# Nanobody designs against a Paenibacillus TetR-type protein

The target is a transcriptional regulator TetR C-terminal Firmicutes type domain-containing protein from Paenibacillus yonginensis.

Target sequence: MILKDALPQGRITGTGSLRTVVQTVFDVLARFRQYMTHPGNSRFEPLFEIAMQKQLYNLLLEWLSGETTNSPDKVETTAVVASWGIFGAAVQWSRDPLHSTSEMMVHRVSEVAAAALAPVLGE

Starting nanobody, numbered sequentially: EVQLVESGGGVVQPGGSLRLSCVASRIDFSSNVFAWYRQTPGNQRDWLATILSSGSTNYADSVKGRFTVSRDNAKNTVYLQMNSLRPEDTALYYCRDLKDGYWGQGTLVTVSS

Backbone model:
């Protein structure tokens, strides 16, 4: 429950806590990359990545389900797309040895994610 | 692995009430989000109600005020209380685990005079 533990109430409650979750994803993947440089540890990378994206999906699903009276279909699709987008951006960033600072990328990714979530949150 | 089993369906006259149950097994029930749907032949499943892990609820306009979703975490059970039933409420009723996407097999509700 790595992402959940980063949140004061164990859930996303607004754009501020969304940014905290995004920052946590970036920080965890940066630390995970250092761990993966040890022999034998690379075989756990797919399991770790699946678990990270799933935690992010669960947090987004809970938040969006509480913020709208929309059908779950739209909420689920939005949570799927946003969770994979945030996670994918963080993975790509963490693998680039010349990447920008996590703070810059977290800002950019959070802005894009908030835009993707806005149709469900505005209902 | 996860199983959702609906029960409580049956035949009821218009204006009557039924309470549906959905028992979940092999799941982290208390942290999950559940929803009720219904389906008539030849149509898509229609969303009815959602209940969050916090106990907060949302309803489709078509059932708001008549249906109430609730949960009992100690029994791993979600309920749908259906009041003021109408012939158009006749359908197969499903529960769904929204975090993992599992469906139950459904329970049939028939509202007829």
């Amino acid at each position: 429950m790595i992402l959940k533990d980063a949140l004061p109430q164990g859930r996303i409650t607004g754009t501020g806590s969304l940014r905290t979750v995004v920052q946590t994803v970036f920080d965890v993947l940066a630390r995970f990359r250092q761990y993966m440089t040890h022999p034998g540890n690379s075989r756990f990378e797919p399991l770790f990545e699946i678990a990270m994206q799933k935690q992010l999906y669960n947090l987004l699903l809970e938040w969006l389900s509480g913020e709208t009276t929309n059908s779950p279909d739209k909420v689920e699709t939005t949570a799927v797309v946003a969770s994979w987008g945030i996670f994918g951006a963080a993975v790509q960033w963490s693998r680039d040895p010349l990447h920008s600072t996590s703070e810059m990328m977290v800002h950019r990714v959070s802005e894009v994610a908030a835009a993707a979530l806005a149709p469900v949150l505005g209902e | 692995e996860v199983q959702l089993v609906e029960s409580g369906g049956g035949v009821v006259q218009p204006g009557g009430s039924l309470r549906l149950s959905c028992v979940a097994s092999r799941i982290d029930f208390s942290s999950n989000v559940f929803a009720w749907y219904r389906q008539t032949p030849g149509n898509q499943r229609d969303w009815l109600a959602t209940i969050l892990s916090s106990g907060s609820t949302n309803y489709a306009d078509s059932v708001k005020g008549r249906f109430t979703v609730s949960r009992d975490n100690a029994k791993n059970t979600v309920y749908l209380q259906m009041n003021s039933l109408r012939p158009e409420d006749t359908a197969l009723y499903y529960c769904r685990d929204l975090k993992d996407g599992y469906w139950g097999q459904g329970t049939l509700v028939t509202v007829s005079s």

All structures and binding effects described here are computed predictions, not measurements.

## Design 1: glutamate in place of Ser53

With glutamate in place of Ser53 in CDR2, the nanobody is predicted to bind less avidly than the starting design, which remains the reference. The serine hydrogen-bonds to target Glu62, whereas glutamate sets one negative charge beside another. Binder Lys99 also loses its salt bridge to Glu62, which probably adds to the cost.

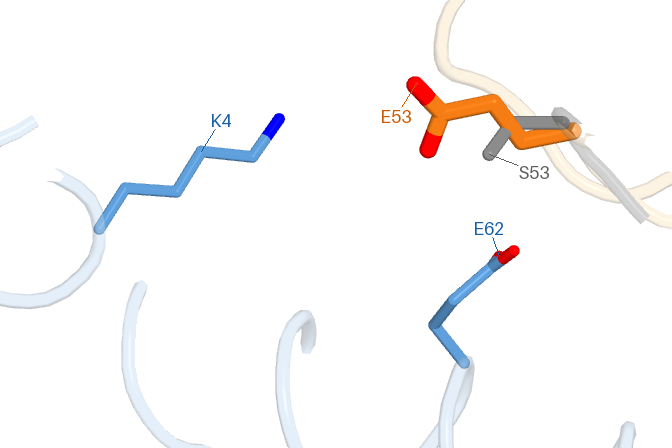
Glutamate in place of Ser53 near target Lys4 and Glu62, with the old side chain gray, the new one orange and target residues blue. Each close-up shows one of several predicted models, with close polar atoms joined by dashes; the text counts only contacts that most of the models share.

## Design 2: threonine in place of Ser54

With threonine in place of Ser54 in CDR2, the predicted hold on the target is neither firmer nor looser. Serine only grazes target Glu62, and threonine grazes both Glu62 and Arg11. The added methyl group seems to find little to do, and the reference stands.

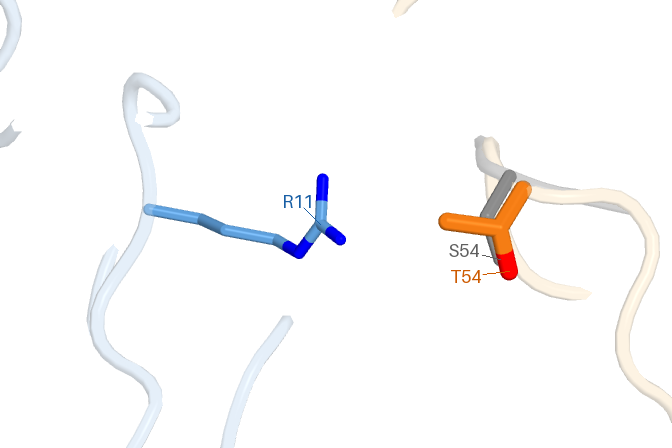
Threonine in place of Ser54, with target Arg11.

## Design 3: proline in place of Lys99

The binder takes proline in place of Lys99 in CDR3, and predicted binding is impaired. Lysine packs against target Asn58 and Leu61, forms a salt bridge with Glu62 and makes a backbone hydrogen bond with Lys54. The mutant has no reliable pose and is dropped. Proline lacks the reach and charge of lysine and restricts the backbone, any of which could matter.

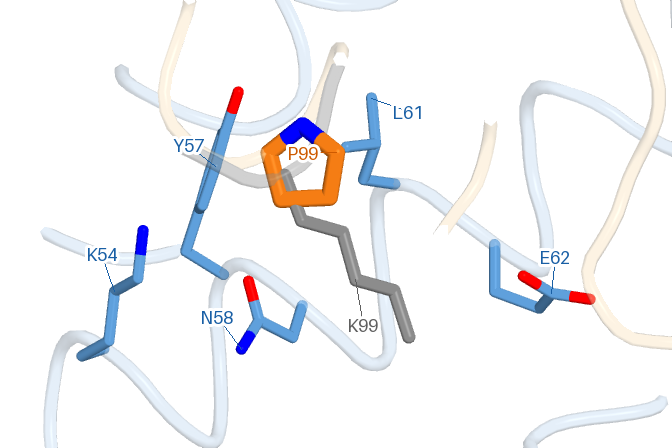
Proline in place of Lys99, with target Lys54, Tyr57, Asn58, Leu61 and Glu62.

## Design 4: lysine in place of Ser56

The mutant with lysine in place of Ser56 in CDR2 is expected to bind about as well as the reference. Serine has no lasting contact with the target, while lysine reaches the backbone of target Gly66. That hydrogen bond may merely replace one with water, and the mutation is not kept.

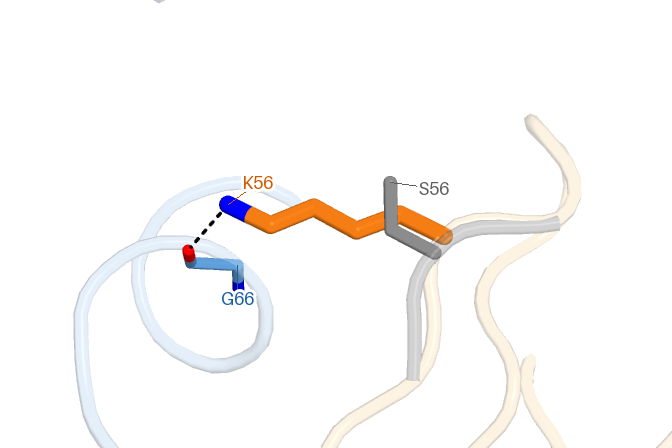
Lysine in place of Ser56, with target Gly66.

## Design 5: glutamate in place of Ser53, lysine in place of Arg96

With glutamate in place of Ser53 and lysine in place of Arg96 in CDR3, the modelled hold is firmer, and this design becomes the reference. Glu53 again trades the serine's hydrogen bonds for a like-charge approach to target Glu62, but now also packs against it. Lys96 keeps the arginine's salt bridge to target Glu76. Binder Asn58 gains packing on target Thr69, and binder Lys99 on Glu62.

Since Glu53 alone is unfavorable, Lys96 appears to make the difference in this pairing, perhaps by letting the interface settle differently. It is never tested alone.

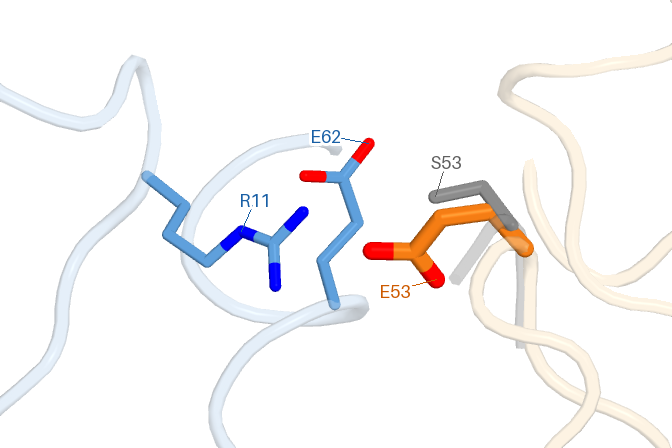
Glutamate in place of Ser53, with target Arg11 and Glu62.

## Design 6: isoleucine in place of Thr50

Isoleucine in place of Thr50 in CDR2 impairs predicted binding and is not kept. Threonine brushes target Pro72, and isoleucine only adds a light touch on Ser65. Binder Val33 gains packing on target Leu61, and binder Glu53 a backbone hydrogen bond with Glu62. However, binder Trp47 leaves target Asn70, and Lys99 loses both its packing and its salt bridge with Glu62. The extra bulk may shift the binder.

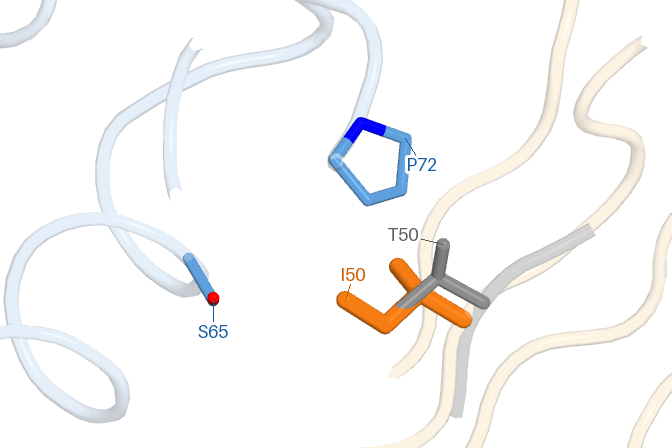
Isoleucine in place of Thr50, with target Ser65 and Pro72.

## Design 7: lysine in place of Glu53

The mutant with lysine in place of Glu53 is predicted to bind far less avidly, so Glu53 stays. Lysine turns the like-charge contact with target Glu62 into a salt bridge, but lies near the positive target Lys4. Binder Lys99 meanwhile loses its packing and salt bridge with Glu62. The new lysine may be displacing a more useful partner.

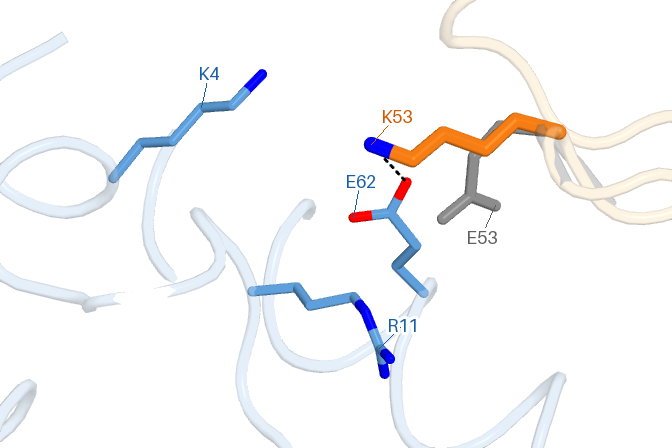
Lysine in place of Glu53, with target Lys4, Arg11 and Glu62.

## Design 8: threonine in place of Ser54

Judged against the reference carrying Glu53 and Lys96, threonine in place of Ser54 gives a firmer predicted hold and is carried forward. Serine has no steady contact here, and threonine only skims target Arg11, but neighboring binder Glu53 gains a salt bridge to that arginine. The benefit is probably indirect, which would explain why the same mutation is neutral beside Ser53.

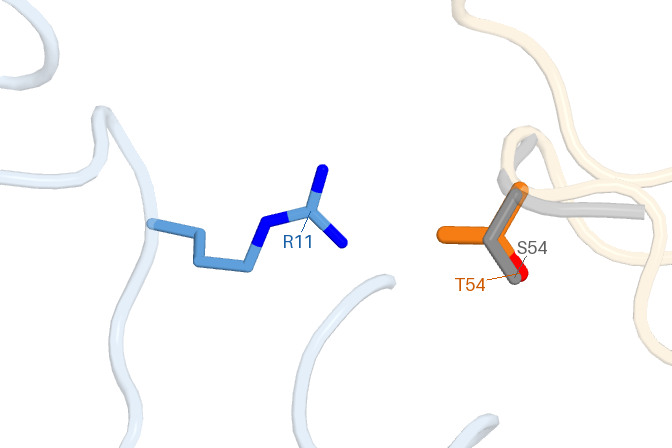
Threonine in place of Ser54, with target Arg11.

## Design 9: arginine in place of Ser31

The binder takes arginine in place of Ser31 in CDR1, with no net effect on computed binding. Serine grazes target Glu62, while arginine forms a salt bridge with it and hydrogen-bonds to the backbone of target Gly10. Binder Glu53 also gains packing on target Arg11. The new positive charge sits near target Lys4 and Arg11, which may cancel these gains. Ser31 stays.

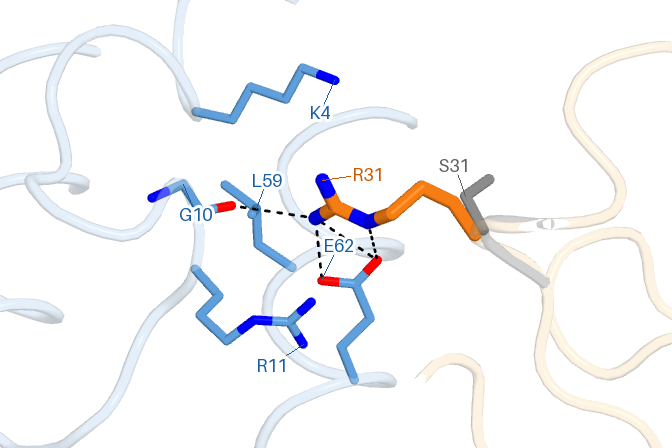
Arginine in place of Ser31, with target Lys4, Gly10, Arg11, Leu59 and Glu62.

## Design 10: threonine in place of Leu52

The mutant with threonine in place of Leu52 in CDR2 is expected to bind less avidly and is dropped. Both residues pack on target Ser65, but the neighbors rearrange. Binder Glu53 swaps its salt bridge from target Arg11 to Lys4 and exchanges packing on Glu62 for a backbone hydrogen bond. Binder Asn58 loses its packing on target Thr69, though Val33 gains some on Leu61. Leucine may help position the loop.

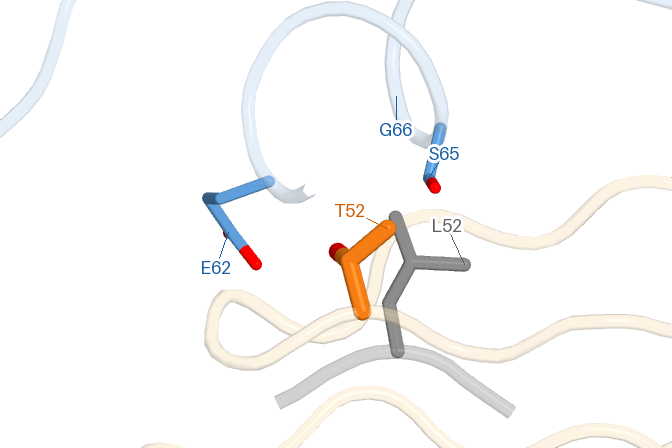
Threonine in place of Leu52, with target Glu62, Ser65 and Gly66.

## Design 11: phenylalanine in place of Asp100

With phenylalanine in place of Asp100 in CDR3, the predicted hold is looser, so Asp100 stays. Aspartate forms a salt bridge with target Lys54. The ring packs against that lysine but cannot pair with its charge, apparently a poor exchange.

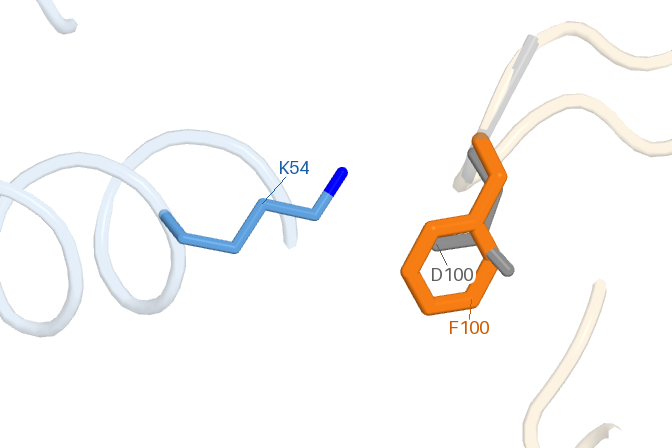
Phenylalanine in place of Asp100, with target Lys54.

## Design 12: tyrosine in place of Leu52, valine in place of Thr54

The binder takes tyrosine in place of Leu52 and valine in place of Thr54, and predicted binding is severely impaired. In the reference, Leu52 rests on target Ser65 and Thr54 skims Arg11. The mutant cannot be placed with confidence, and this design does not separate the added ring from the lost threonine hydroxyl. Neither mutation is kept.

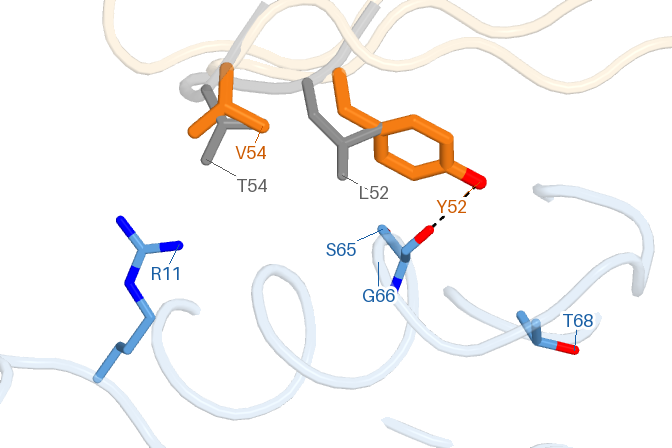
Tyrosine in place of Leu52 and valine in place of Thr54, with target Arg11, Ser65, Gly66 and Thr68.

## Design 13: aspartate in place of Lys96

The mutant with aspartate in place of Lys96 is predicted to bind far less avidly and is discarded. Lysine forms a salt bridge with target Glu76, and the mutant has no dependable pose. Reversing the charge presumably turns that attraction into repulsion.

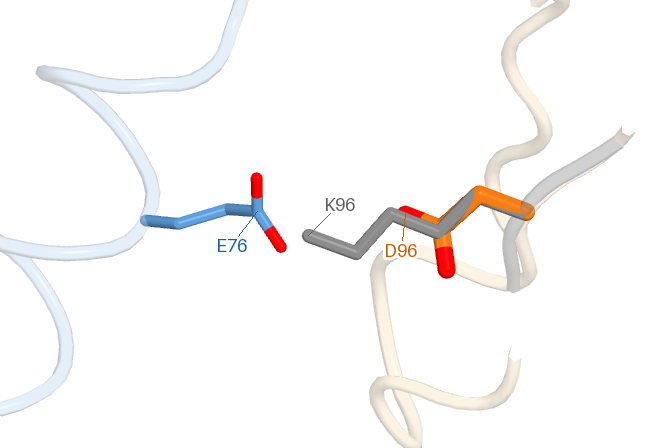
Aspartate in place of Lys96, laid onto the earlier design's pose, with target Glu76.

## Design 14: phenylalanine in place of Leu52

With phenylalanine in place of Leu52, the modelled hold is much looser, and the reference stands. Leucine's packing on target Ser65 gives way to an uncertain pose. An aromatic ring may not fit here, which would also be enough to explain the tyrosine and valine double mutant.

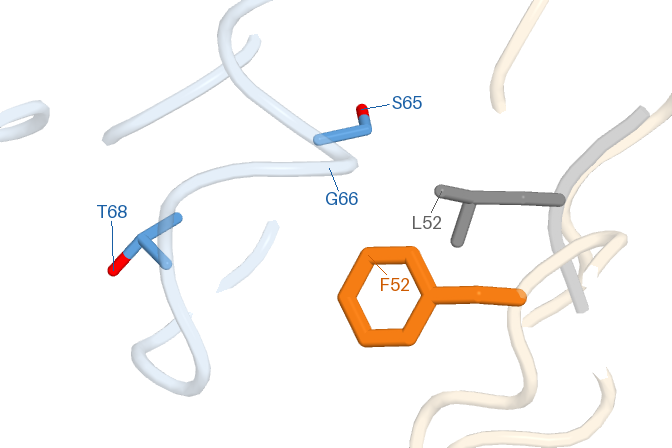
Phenylalanine in place of Leu52, with target Ser65, Gly66 and Thr68.

## Design 15: valine in place of Leu52

Valine in place of Leu52 sharply impairs predicted binding and is not kept. Valine packs on target Ser65, as leucine does, and also on Gly66. Binder Val33 and Thr54 gain packing on target Glu62 and Arg11, respectively. These contacts do not explain the loss, although threonine's result also suggests that short, beta-branched side chains suit this position poorly.

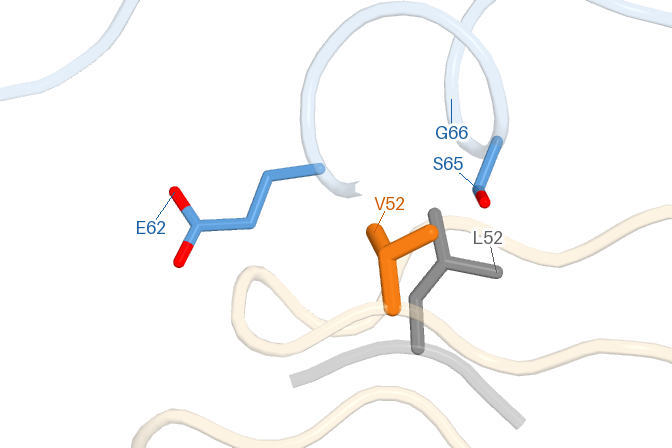
Valine in place of Leu52, with target Glu62, Ser65 and Gly66.

## Design 16: isoleucine in place of Ala35

The mutant with isoleucine in place of Ala35 in CDR1 is expected to bind far less avidly, so Ala35 stays. Alanine lightly touches target Pro72, while the mutant yields no trustworthy pose. There may be too little room for the larger side chain.

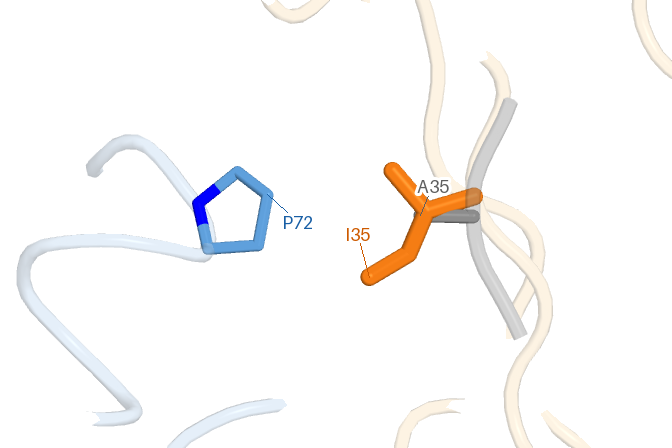
Isoleucine in place of Ala35, with target Pro72.

## Design 17: isoleucine in place of Val33

With isoleucine in place of Val33 in CDR1, the predicted hold is firmer, and this design becomes the reference. Valine only brushes target Ser65, whereas isoleucine packs against Leu61 and Glu62 on the same helix. One extra carbon appears to close a gap while preserving the branched, hydrophobic character.

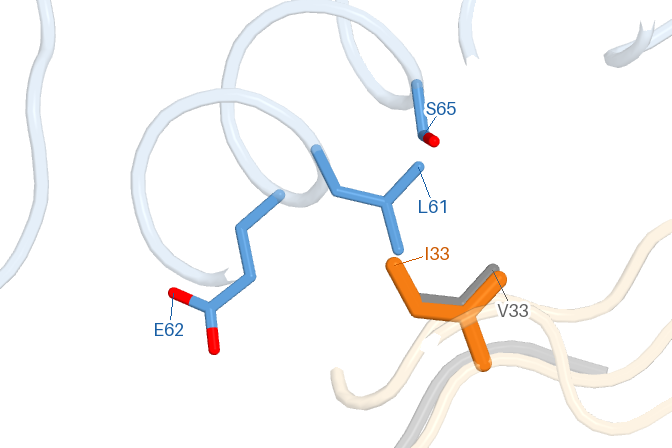
Isoleucine in place of Val33, with target Leu61, Glu62 and Ser65.

## Design 18: arginine in place of Ser31, glutamate in place of Asp100

The binder takes arginine in place of Ser31 and glutamate in place of Asp100, with no net effect on predicted binding. Where serine grazes target Glu62, arginine packs and pairs with it and bonds to the Gly10 backbone, again close to the positive Lys4 and Arg11. Glu100 preserves the salt bridge to target Lys54. Binder Glu53 and Leu98 gain packing on target Arg11 and Leu61, respectively. Both mutations seem tolerated, but neither is kept.

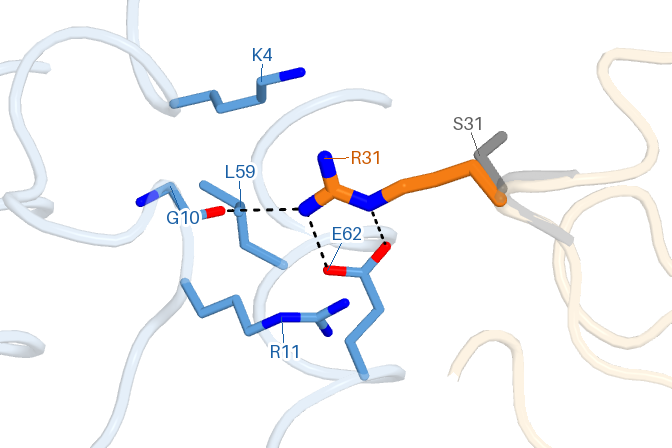
Arginine in place of Ser31, with target Lys4, Gly10, Arg11, Leu59 and Glu62.

## Design 19: valine in place of Leu52, valine in place of Leu98

The mutant with valine in place of both Leu52 and Leu98 is predicted to bind far less avidly and is dropped. Val52 again adds target Gly66 to the contact with Ser65. In CDR3, Val98 keeps leucine's packing on target Pro72 and adds Leu61 and Glu76, but loses the backbone hydrogen bond with Tyr57. Binder Asp100 also loses its salt bridge to Lys54. Val52 alone is already very costly, so the share of Val98 is unknown.

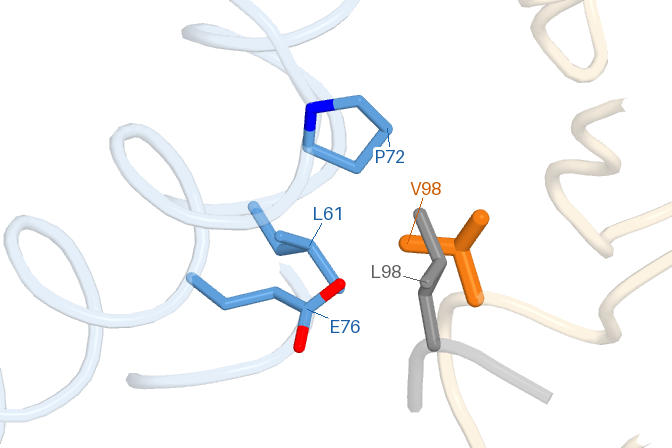
Valine in place of Leu98, with target Leu61, Pro72 and Glu76.

## The final design

The best overall is design 17, which carries Ile33, Glu53, Thr54 and Lys96. It is predicted to bind far better than the starting nanobody, with a confidently modelled interface.

Final sequence: EVQLVESGGGVVQPGGSLRLSCVASRIDFSSNIFAWYRQTPGNQRDWLATILETGSTNYADSVKGRFTVSRDNAKNTVYLQMNSLRPEDTALYYCKDLKDGYWGQGTLVTVSS

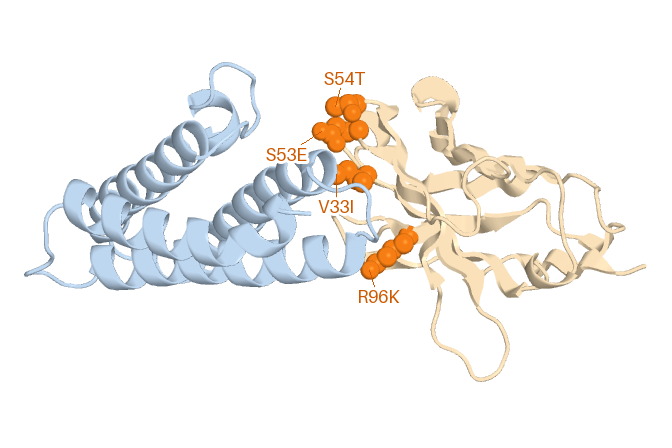
The whole final complex, with the target pale blue, the binder pale orange and the side chains that differ from the start as orange spheres.

## What this target wants from a binder

The predictions favor a CDR3 that matches the target's charges: lysine at binder position 96 for Glu76, lysine at 99 for Glu62, and an acidic residue at 100 for Lys54. Designs that lose the Lys99 salt bridge consistently fare worse. In CDR2, glutamate at 53 is favored alongside Lys96, and it pairs with target Arg11 once threonine occupies 54.

The favored hydrophobic residues are closely sized: isoleucine at 33 against target Leu61 and Glu62, and leucine at 52 against Ser65. Binder Leu98 and framework Trp47 pack on target Pro72, with Trp47 also covering Asn70 and Ser71. Binder Tyr37 hydrogen-bonds to target Asp73, and binder Asn58 to the Thr68 backbone. Trp47, Tyr37 and Asn58 are never varied, so their importance is untested.

The predictions disfavor aromatic or short, beta-branched residues at 52, isoleucine at 35 or 50, lysine at 53, aspartate at 96, proline at 99 and phenylalanine at 100. New polar contacts from positions 31 and 56 bring no predicted gain, so an added contact is best judged by its surrounding charges and its effect on the rest of the interface.